# Editing a minibinder against the G domain of Obg

A lone tryptophan, in a helix near the end of the chain, marks the site studied here on the OBG-type G domain of the GTPase Obg from Fervidobacterium nodosum. The site also includes hydrophobic strand residues, charged loops and the target's first residue. The binder is a helical protein of 66 residues. All structures are computed, and every verdict on binding is a prediction from a modeled interface score, not a measurement.

Target sequence: ADVGLIGYPNVGKSSIISKISNARPKIANYPFTTLVPNLGVVSINGTPETSFVVADIPGLIKGASEGKGLGNVFLKHVERCSVIVHVIDVSGSEGRDPIQDYFDIRKELEFFSKDLAKKRELIVGNKSDLLTPEEINAVKDRFLKEIGEGILLISAVTGQGINELKYAMWDIIK

Starting binder: QDKIEELVTYFAALGIMPVKERKEFRKLARKNRKNLREFAREYLKKKEDFKEVYDEIYDFIDEILN

Computed backbone of the complex, before any changes:
Amino acid sequence: ADVGLIGYPNVGKSSIISKISNARPKIANYPFTTLVPNLGVVSINGTPETSFVVADIPGLIKGASEGKGLGNVFLKHVERCSVIVHVIDVSGSEGRDPIQDYFDIRKELEFFSKDLAKKRELIVGNKSDLLTPEEINAVKDRFLKEIGEGILLISAVTGQGINELKYAMWDIIK
Amino acid sequence: QDKIEELVTYFAALGIMPVKERKEFRKLARKNRKNLREFAREYLKKKEDFKEVYDEIYDFIDEILN
Repeated sequence: ADVGLIGYPNVGKSSIISKISNARPKIANYPFTTLVPNLGVVSINGTPETSFVVADIPGLIKGASEGKGLGNVFLKHVERCSVIVHVIDVSGSEGRDPIQDYFDIRKELEFFSKDLAKKRELIVGNKSDLLTPEEINAVKDRFLKEIGEGILLISAVTGQGINELKYAMWDIIK
Repeated sequence: QDKIEELVTYFAALGIMPVKERKEFRKLARKNRKNLREFAREYLKKKEDFKEVYDEIYDFIDEILN
């Protein structure tokens, strides 16, 4: 895939893929894998020339261990994405600290693959529709101060920030 | 059905074909429609990092084109 999503379960990775995708890849029509639910095809302008493939990395890894055909190839080459999108639930709806979630996932990513951990990273905060303007500013300030990186706030439910995410990914991989 | 786009999506999903190569691949694939299977295999052969899985990918190319 061109872009790989990482993050805890329930941060909304599948909802993000669904919201940004224009089409399900037709490789689902071939009798060889359970990987396709974890893939999406995104287009900036509705043309093939501005299209790219996004994947839920944890979902691909799990599906490859259970599937046939493509599973072996995906496992060998899961590290071939150009950029990682790290999705974090910034709402607090799961009772977790977004900053601690960031570090926990980074640690797990490095244990899984040093090559993936070295990829360029976009930090994305999902479920921002549940935050007040003051809470949004506080989250942005915390990520700049404690991580040293900006965070792009989105909501897969409302669509806020989704176009900005598409363009941010495209600008890196084009 | 557009088989060329299915090949592009498949190669993209596997990390074989970077975005920058897709426009030229489409252009050349259209010129080689009668021999699309061999064209796709020759493209794959340029990707030596995938050498140990060429046979599996050839099978998937065949599935796409059949």

At the start, binder helix 1 runs along the site, with A12 and A13 making backbone hydrogen bonds to target A1. Helix 2 sets V19 against target W170 and I173, while a loop and helix 4 add further contacts. Each mutant is made from, and compared with, the incumbent, meaning the best design so far.

## Mutant 1

R to E at position 26 and F to N at position 60 are together expected to hurt. In helix 2, binder R26 hydrogen-bonds to the backbone of target P48, whereas glutamate only grazes that loop. In helix 4, asparagine gives up the phenylalanine's packing against target F32 and L70. Either loss could matter, and the starting design stays.

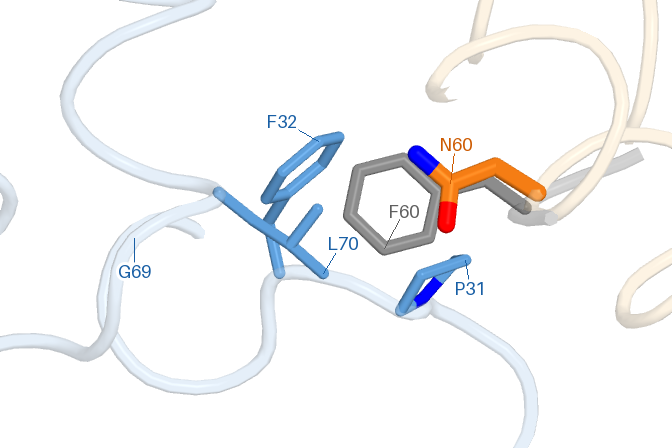
F to N at position 60 near target P31, F32 and L70, with the old side chain gray, the new one orange and target residues blue. Dashes in these pictures mark polar contacts in a single prediction; a bond that most other predictions lack is treated as absent in the text.

## Mutant 2

With E to D at position 52 and F to Q at position 60, the design is predicted to bind more tightly. The shorter loop aspartate loses a salt bridge to target K76. However, the pose shifts, and binder Q60 lies against target I27 and N29, hydrogen-bonding to the latter. Binder Y10 also bonds to that residue's backbone. These polar contacts plausibly outweigh the losses, and both edits carry forward.

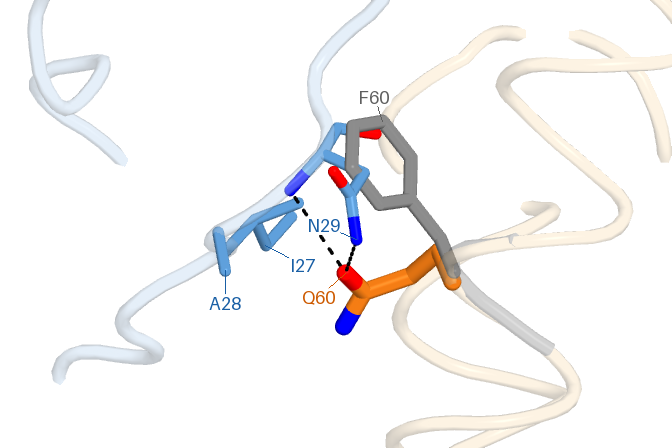
F to Q at position 60 beside target I27, A28 and N29, with the old binder laid onto the new pose.

## Mutant 3

A to K at position 13 plus R to Y at position 26 is far inferior by the score. Lysine keeps the backbone bond to target A1 and adds contacts with target I27 through Y30, but binder Y10 and Q60 lose their bonds to that stretch's backbone. Tyrosine forfeits the bond to target P48. The added contacts may displace better ones.

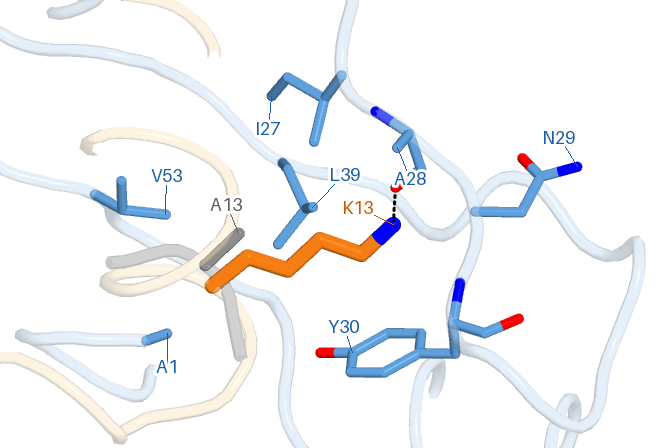
A to K at position 13 among target A1, I27, N29, Y30 and L39.

## Mutant 4

The edits are A to I at position 13, V to G at position 19 and R to K at position 26, and predicted binding is much weaker. No reliable pose emerges, so explanations are tentative. Isoleucine may crowd the backbone pairing with target A1, while glycine removes the side chain covering target W170 and I173 and may loosen helix 2.

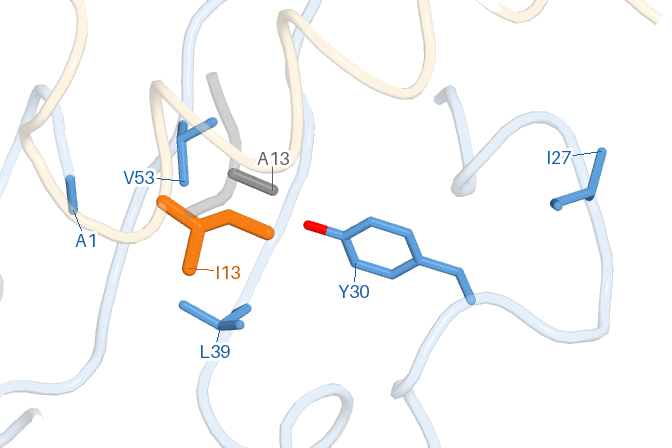
A to I at position 13 with target A1, I27, Y30, L39 and V53.

## Mutant 5

Combining E to D at position 5 with A to P at position 12 is expected to hurt. Aspartate no longer reaches target P48. Proline keeps alanine's contacts with target A1 and V53, but may strain helix 1: nearby, binder Y10 loses its hydrogen bond to target N29 and binder L14 changes partners.

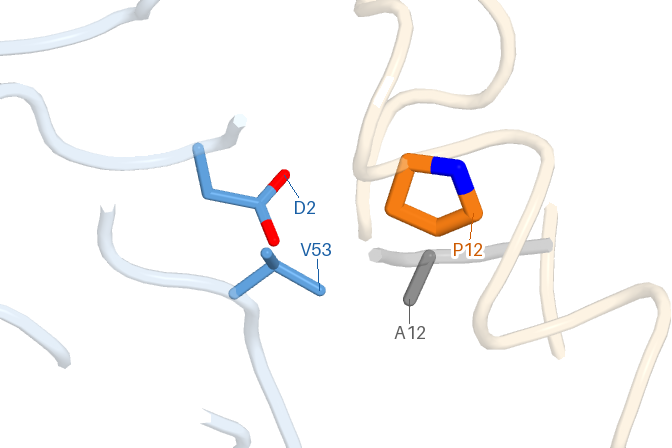
A to P at position 12 beside target D2 and V53.

## Mutant 6

L to E at position 14, R to D at position 26 and E to Y at position 56 give a mutant predicted to bind far more weakly. It cannot be placed with confidence. In the incumbent, binder L14 rests on target Y30 and P31, where a charge would probably be costly. The other edits remove side chains that bond to target P48 and K68.

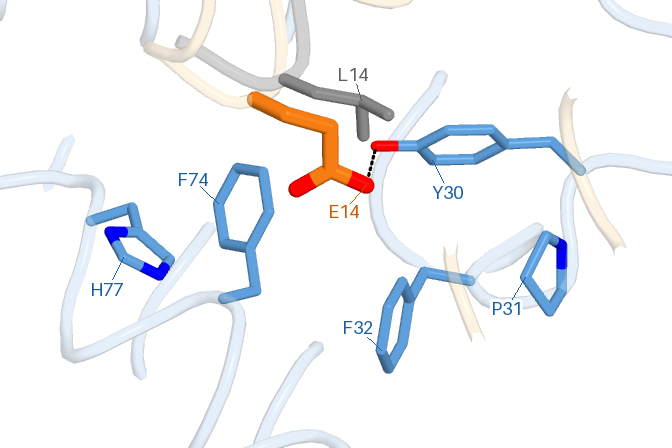
L to E at position 14 amid target Y30, P31, F32, F74 and H77.

## Mutant 7

This mutant has E to Q at position 5, V to I at position 8, T to I at position 9 and R to P at position 33. It is superior by the score and becomes the incumbent.

In helix 1, binder I9 keeps threonine's contact with target P25 and also reaches target V41 and V53, strand residues that suit a nonpolar partner. Binder Q5 adds a hydrogen bond to the backbone of target P48, and binder R30 gains a salt bridge to target E49. Binder I8 and loop residue P33 make no lasting contact, though no edit's share is isolated.

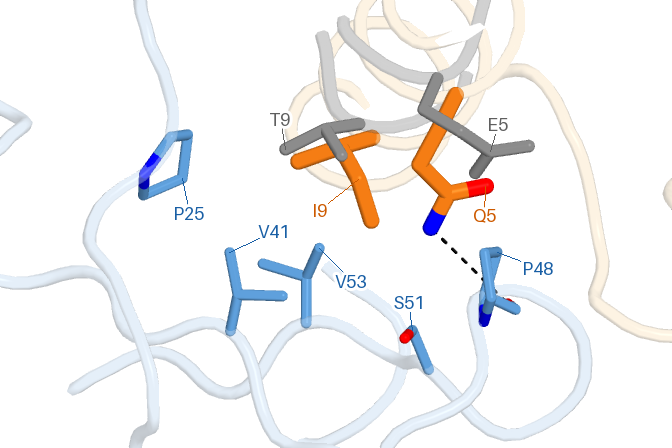
T to I at position 9 and E to Q at position 5, with target P25, V41, P48 and V53.

## Mutant 8

E to P at position 48 and E to K at position 63 leave predicted binding about the same, so neither is adopted here. Binder position 48, in a loop, has no steady partner either way. In helix 4, lysine drops the contact with target A28. Binder Q5 and Q60 also lose hydrogen bonds, and the contacts do not explain why this costs so little.

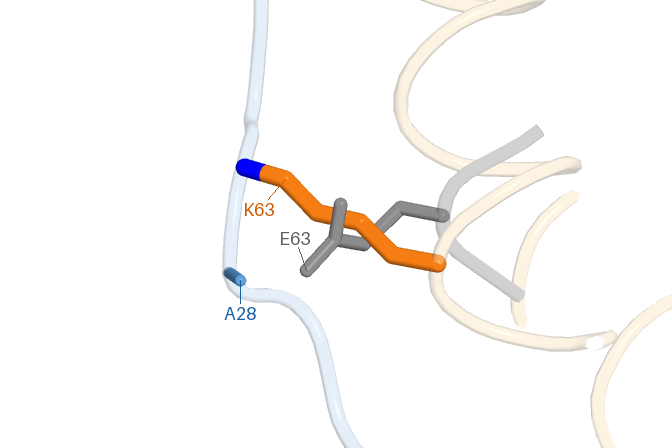
E to K at position 63 near target A28.

## Mutant 9

A to D at position 13, L to V at position 14, G to E at position 15 and R to A at position 30 are expected to hurt greatly. The modeled pose is unreliable. Possible causes include new acids around the end of helix 1, a shorter reach toward target F74, and removal of the arginine that pairs with target E49.

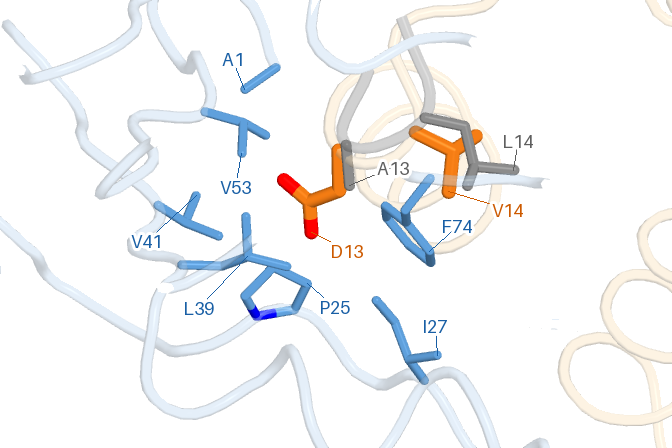
A to D at position 13 and L to V at position 14, laid onto the earlier pose near target A1, I27, L39 and F74.

## Mutant 10

Here I to L at position 9, A to M at position 13, R to K at position 22 and I to L at position 64 prove far inferior by the score. Leucine holds target V41 but loses target P25 and V53, suggesting that shape matters as well as hydrophobicity. Methionine adds packing against target P25, I27 and L39 without rescuing the design. Binder K22 preserves the salt bridge to target D2, and binder position 64 remains unengaged.

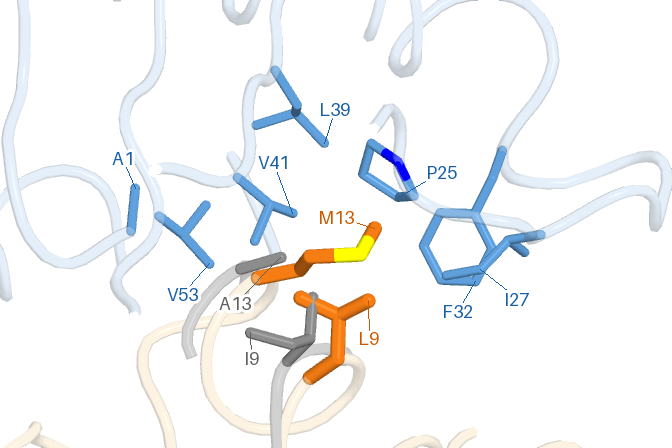
A to M at position 13 and I to L at position 9, with target P25, I27, L39, V41 and V53.

## Mutant 11

After A to E at position 13, R to E at position 26 and E to I at position 56, the binder is predicted to bind much more weakly. No dependable pose is available. Binder E13 would likely bring charge near hydrophobic target residues, and binder E26 cannot donate arginine's hydrogen bond to target P48.

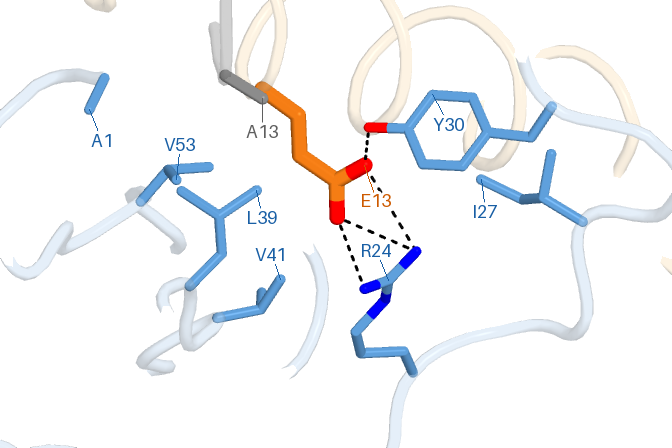
A to E at position 13 with target A1, I27, L39, V41 and V53.

## Mutant 12

I to K at position 9, paired with M to I at position 17, is expected to hurt badly. Lysine retains only target V41 from the patch that isoleucine covers, and its charge probably suits that surface poorly. Binder loop position 17 merely brushes target D2 before and after, making the lysine the likelier cause.

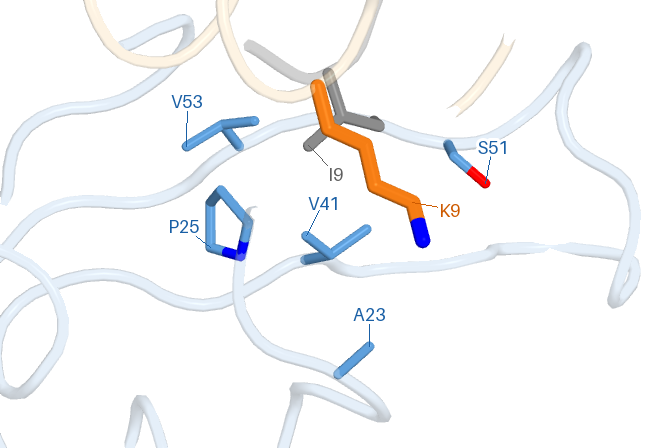
I to K at position 9 near target P25, V41 and V53.

## Mutant 13

A to Y at position 12 with D to H at position 49 is much inferior by the score. The binder's placement is uncertain. Tyrosine may be too large for the spot where alanine meets target V53, and histidine removes the loop's negative partner for target R80.

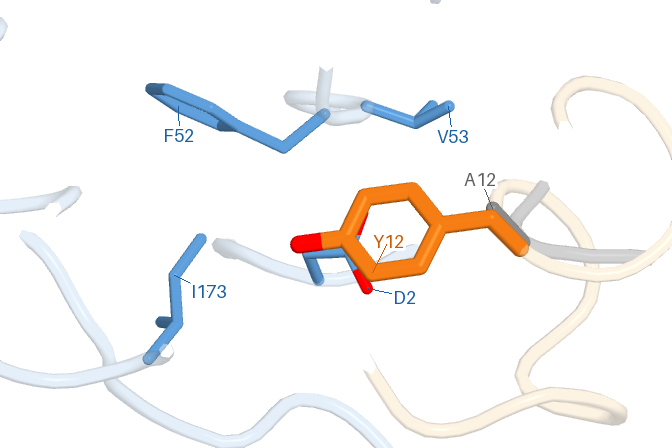
A to Y at position 12, laid onto the earlier pose beside target D2, F52, V53 and I173.

## Mutant 14

Q to V at position 5, R to K at position 22 and Q to R at position 60 sharply weaken predicted binding. Valine touches target P48 but its side chain cannot hydrogen-bond, and arginine abandons glutamine's contacts with target I27 through N29. Binder K22 still pairs with target D2. The pose shifts, and binder I9 and A12 both leave target V53, which may add to the cost.

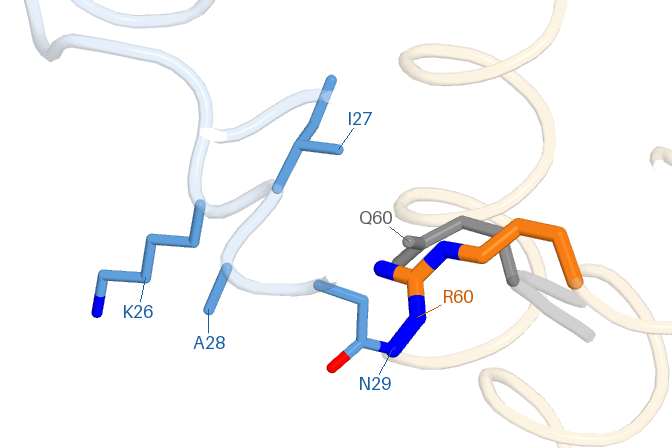
Q to R at position 60 with target K26, I27, A28 and N29.

## Mutant 15

Y to M at position 10, F to T at position 50 and E to K at position 63 are expected to help, and all are kept. In helix 1, methionine meets target F32, whereas tyrosine lay against target I27. Threonine surrenders packing against target H77 and R80, but its loop neighbors gain: binder D52 hydrogen-bonds to target H77, and binder V53 contacts target F74 and H77. The smaller residue may let the loop settle. Binder K63 again makes no steady contact.

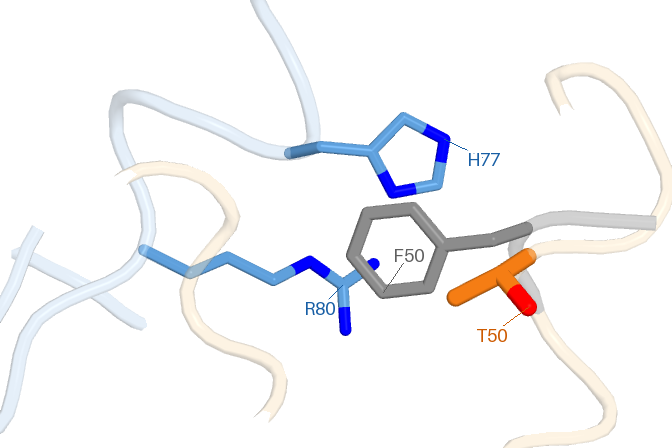
F to T at position 50 near target H77 and R80.

## Mutant 16

With A to F at position 12 and L to A at position 14, the mutant is predicted to bind far more weakly, and the incumbent stands. No trustworthy pose results. Phenylalanine probably crowds the backbone pairing with target A1, while alanine is likely too short to replace leucine against target F32 and F74.

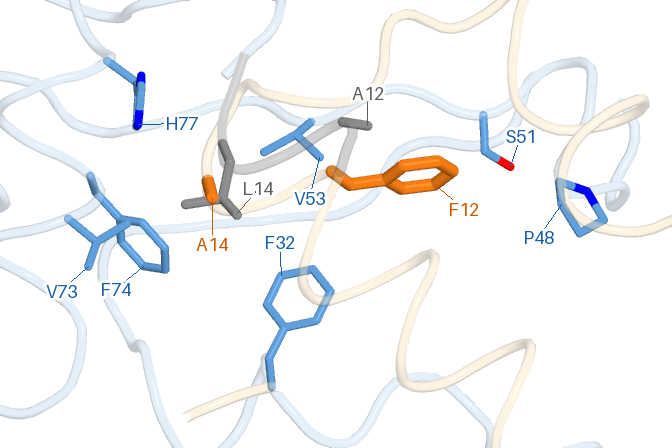
A to F at position 12 and L to A at position 14, with target F32, V53, F74 and H77.

## What this target wants

Mutant 15 is the best design, far superior to the start by the score. It carries the edits of mutants 2, 7 and 15.

Final binder: QDKIQELIIMFAALGIMPVKERKEFRKLARKNPKNLREFAREYLKKKEDTKDVYDEIYDQIDKILN

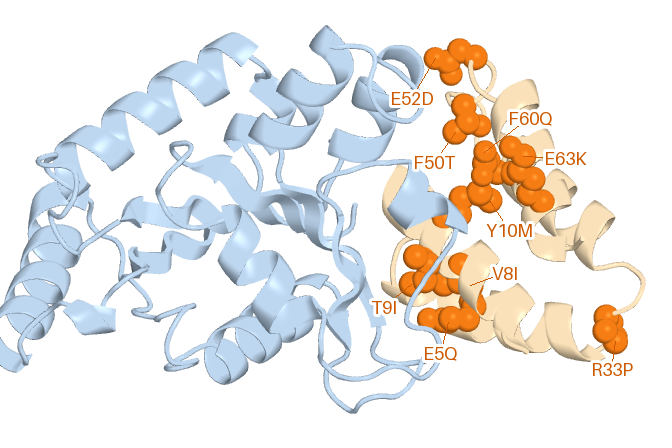
The final complex, with the target pale blue, the binder pale orange and side chains that differ from the start as orange spheres.

The predictions favor a close-fitting helix 1, with alanines at binder positions 12 and 13 pairing their backbones with target A1. Every mutant replacing either fares worse, though always alongside other edits. Around them, nonpolar side chains are preferred: binder I9 on target V41 and V53, binder M10 and L14 on target F32, with the leucine also on target F74, and binder V19 on target W170.

The favored design also has hydrogen-bond donors, binder Q5 and R26, for the backbone of target P48. Binder R22, R30, D49 and D52 complement target D2, E49, R80 and K76, respectively. Glutamine is the favored choice among those tried at binder position 60, although it is not a steady contact in the final model.

The predictions argue against bulk or proline at binder position 12, bulk or charge at 13, charge at 9 or 14, shorter side chains at 14 or 19, and acids at 26. Since the edits come in groups, each of these rules is an inference.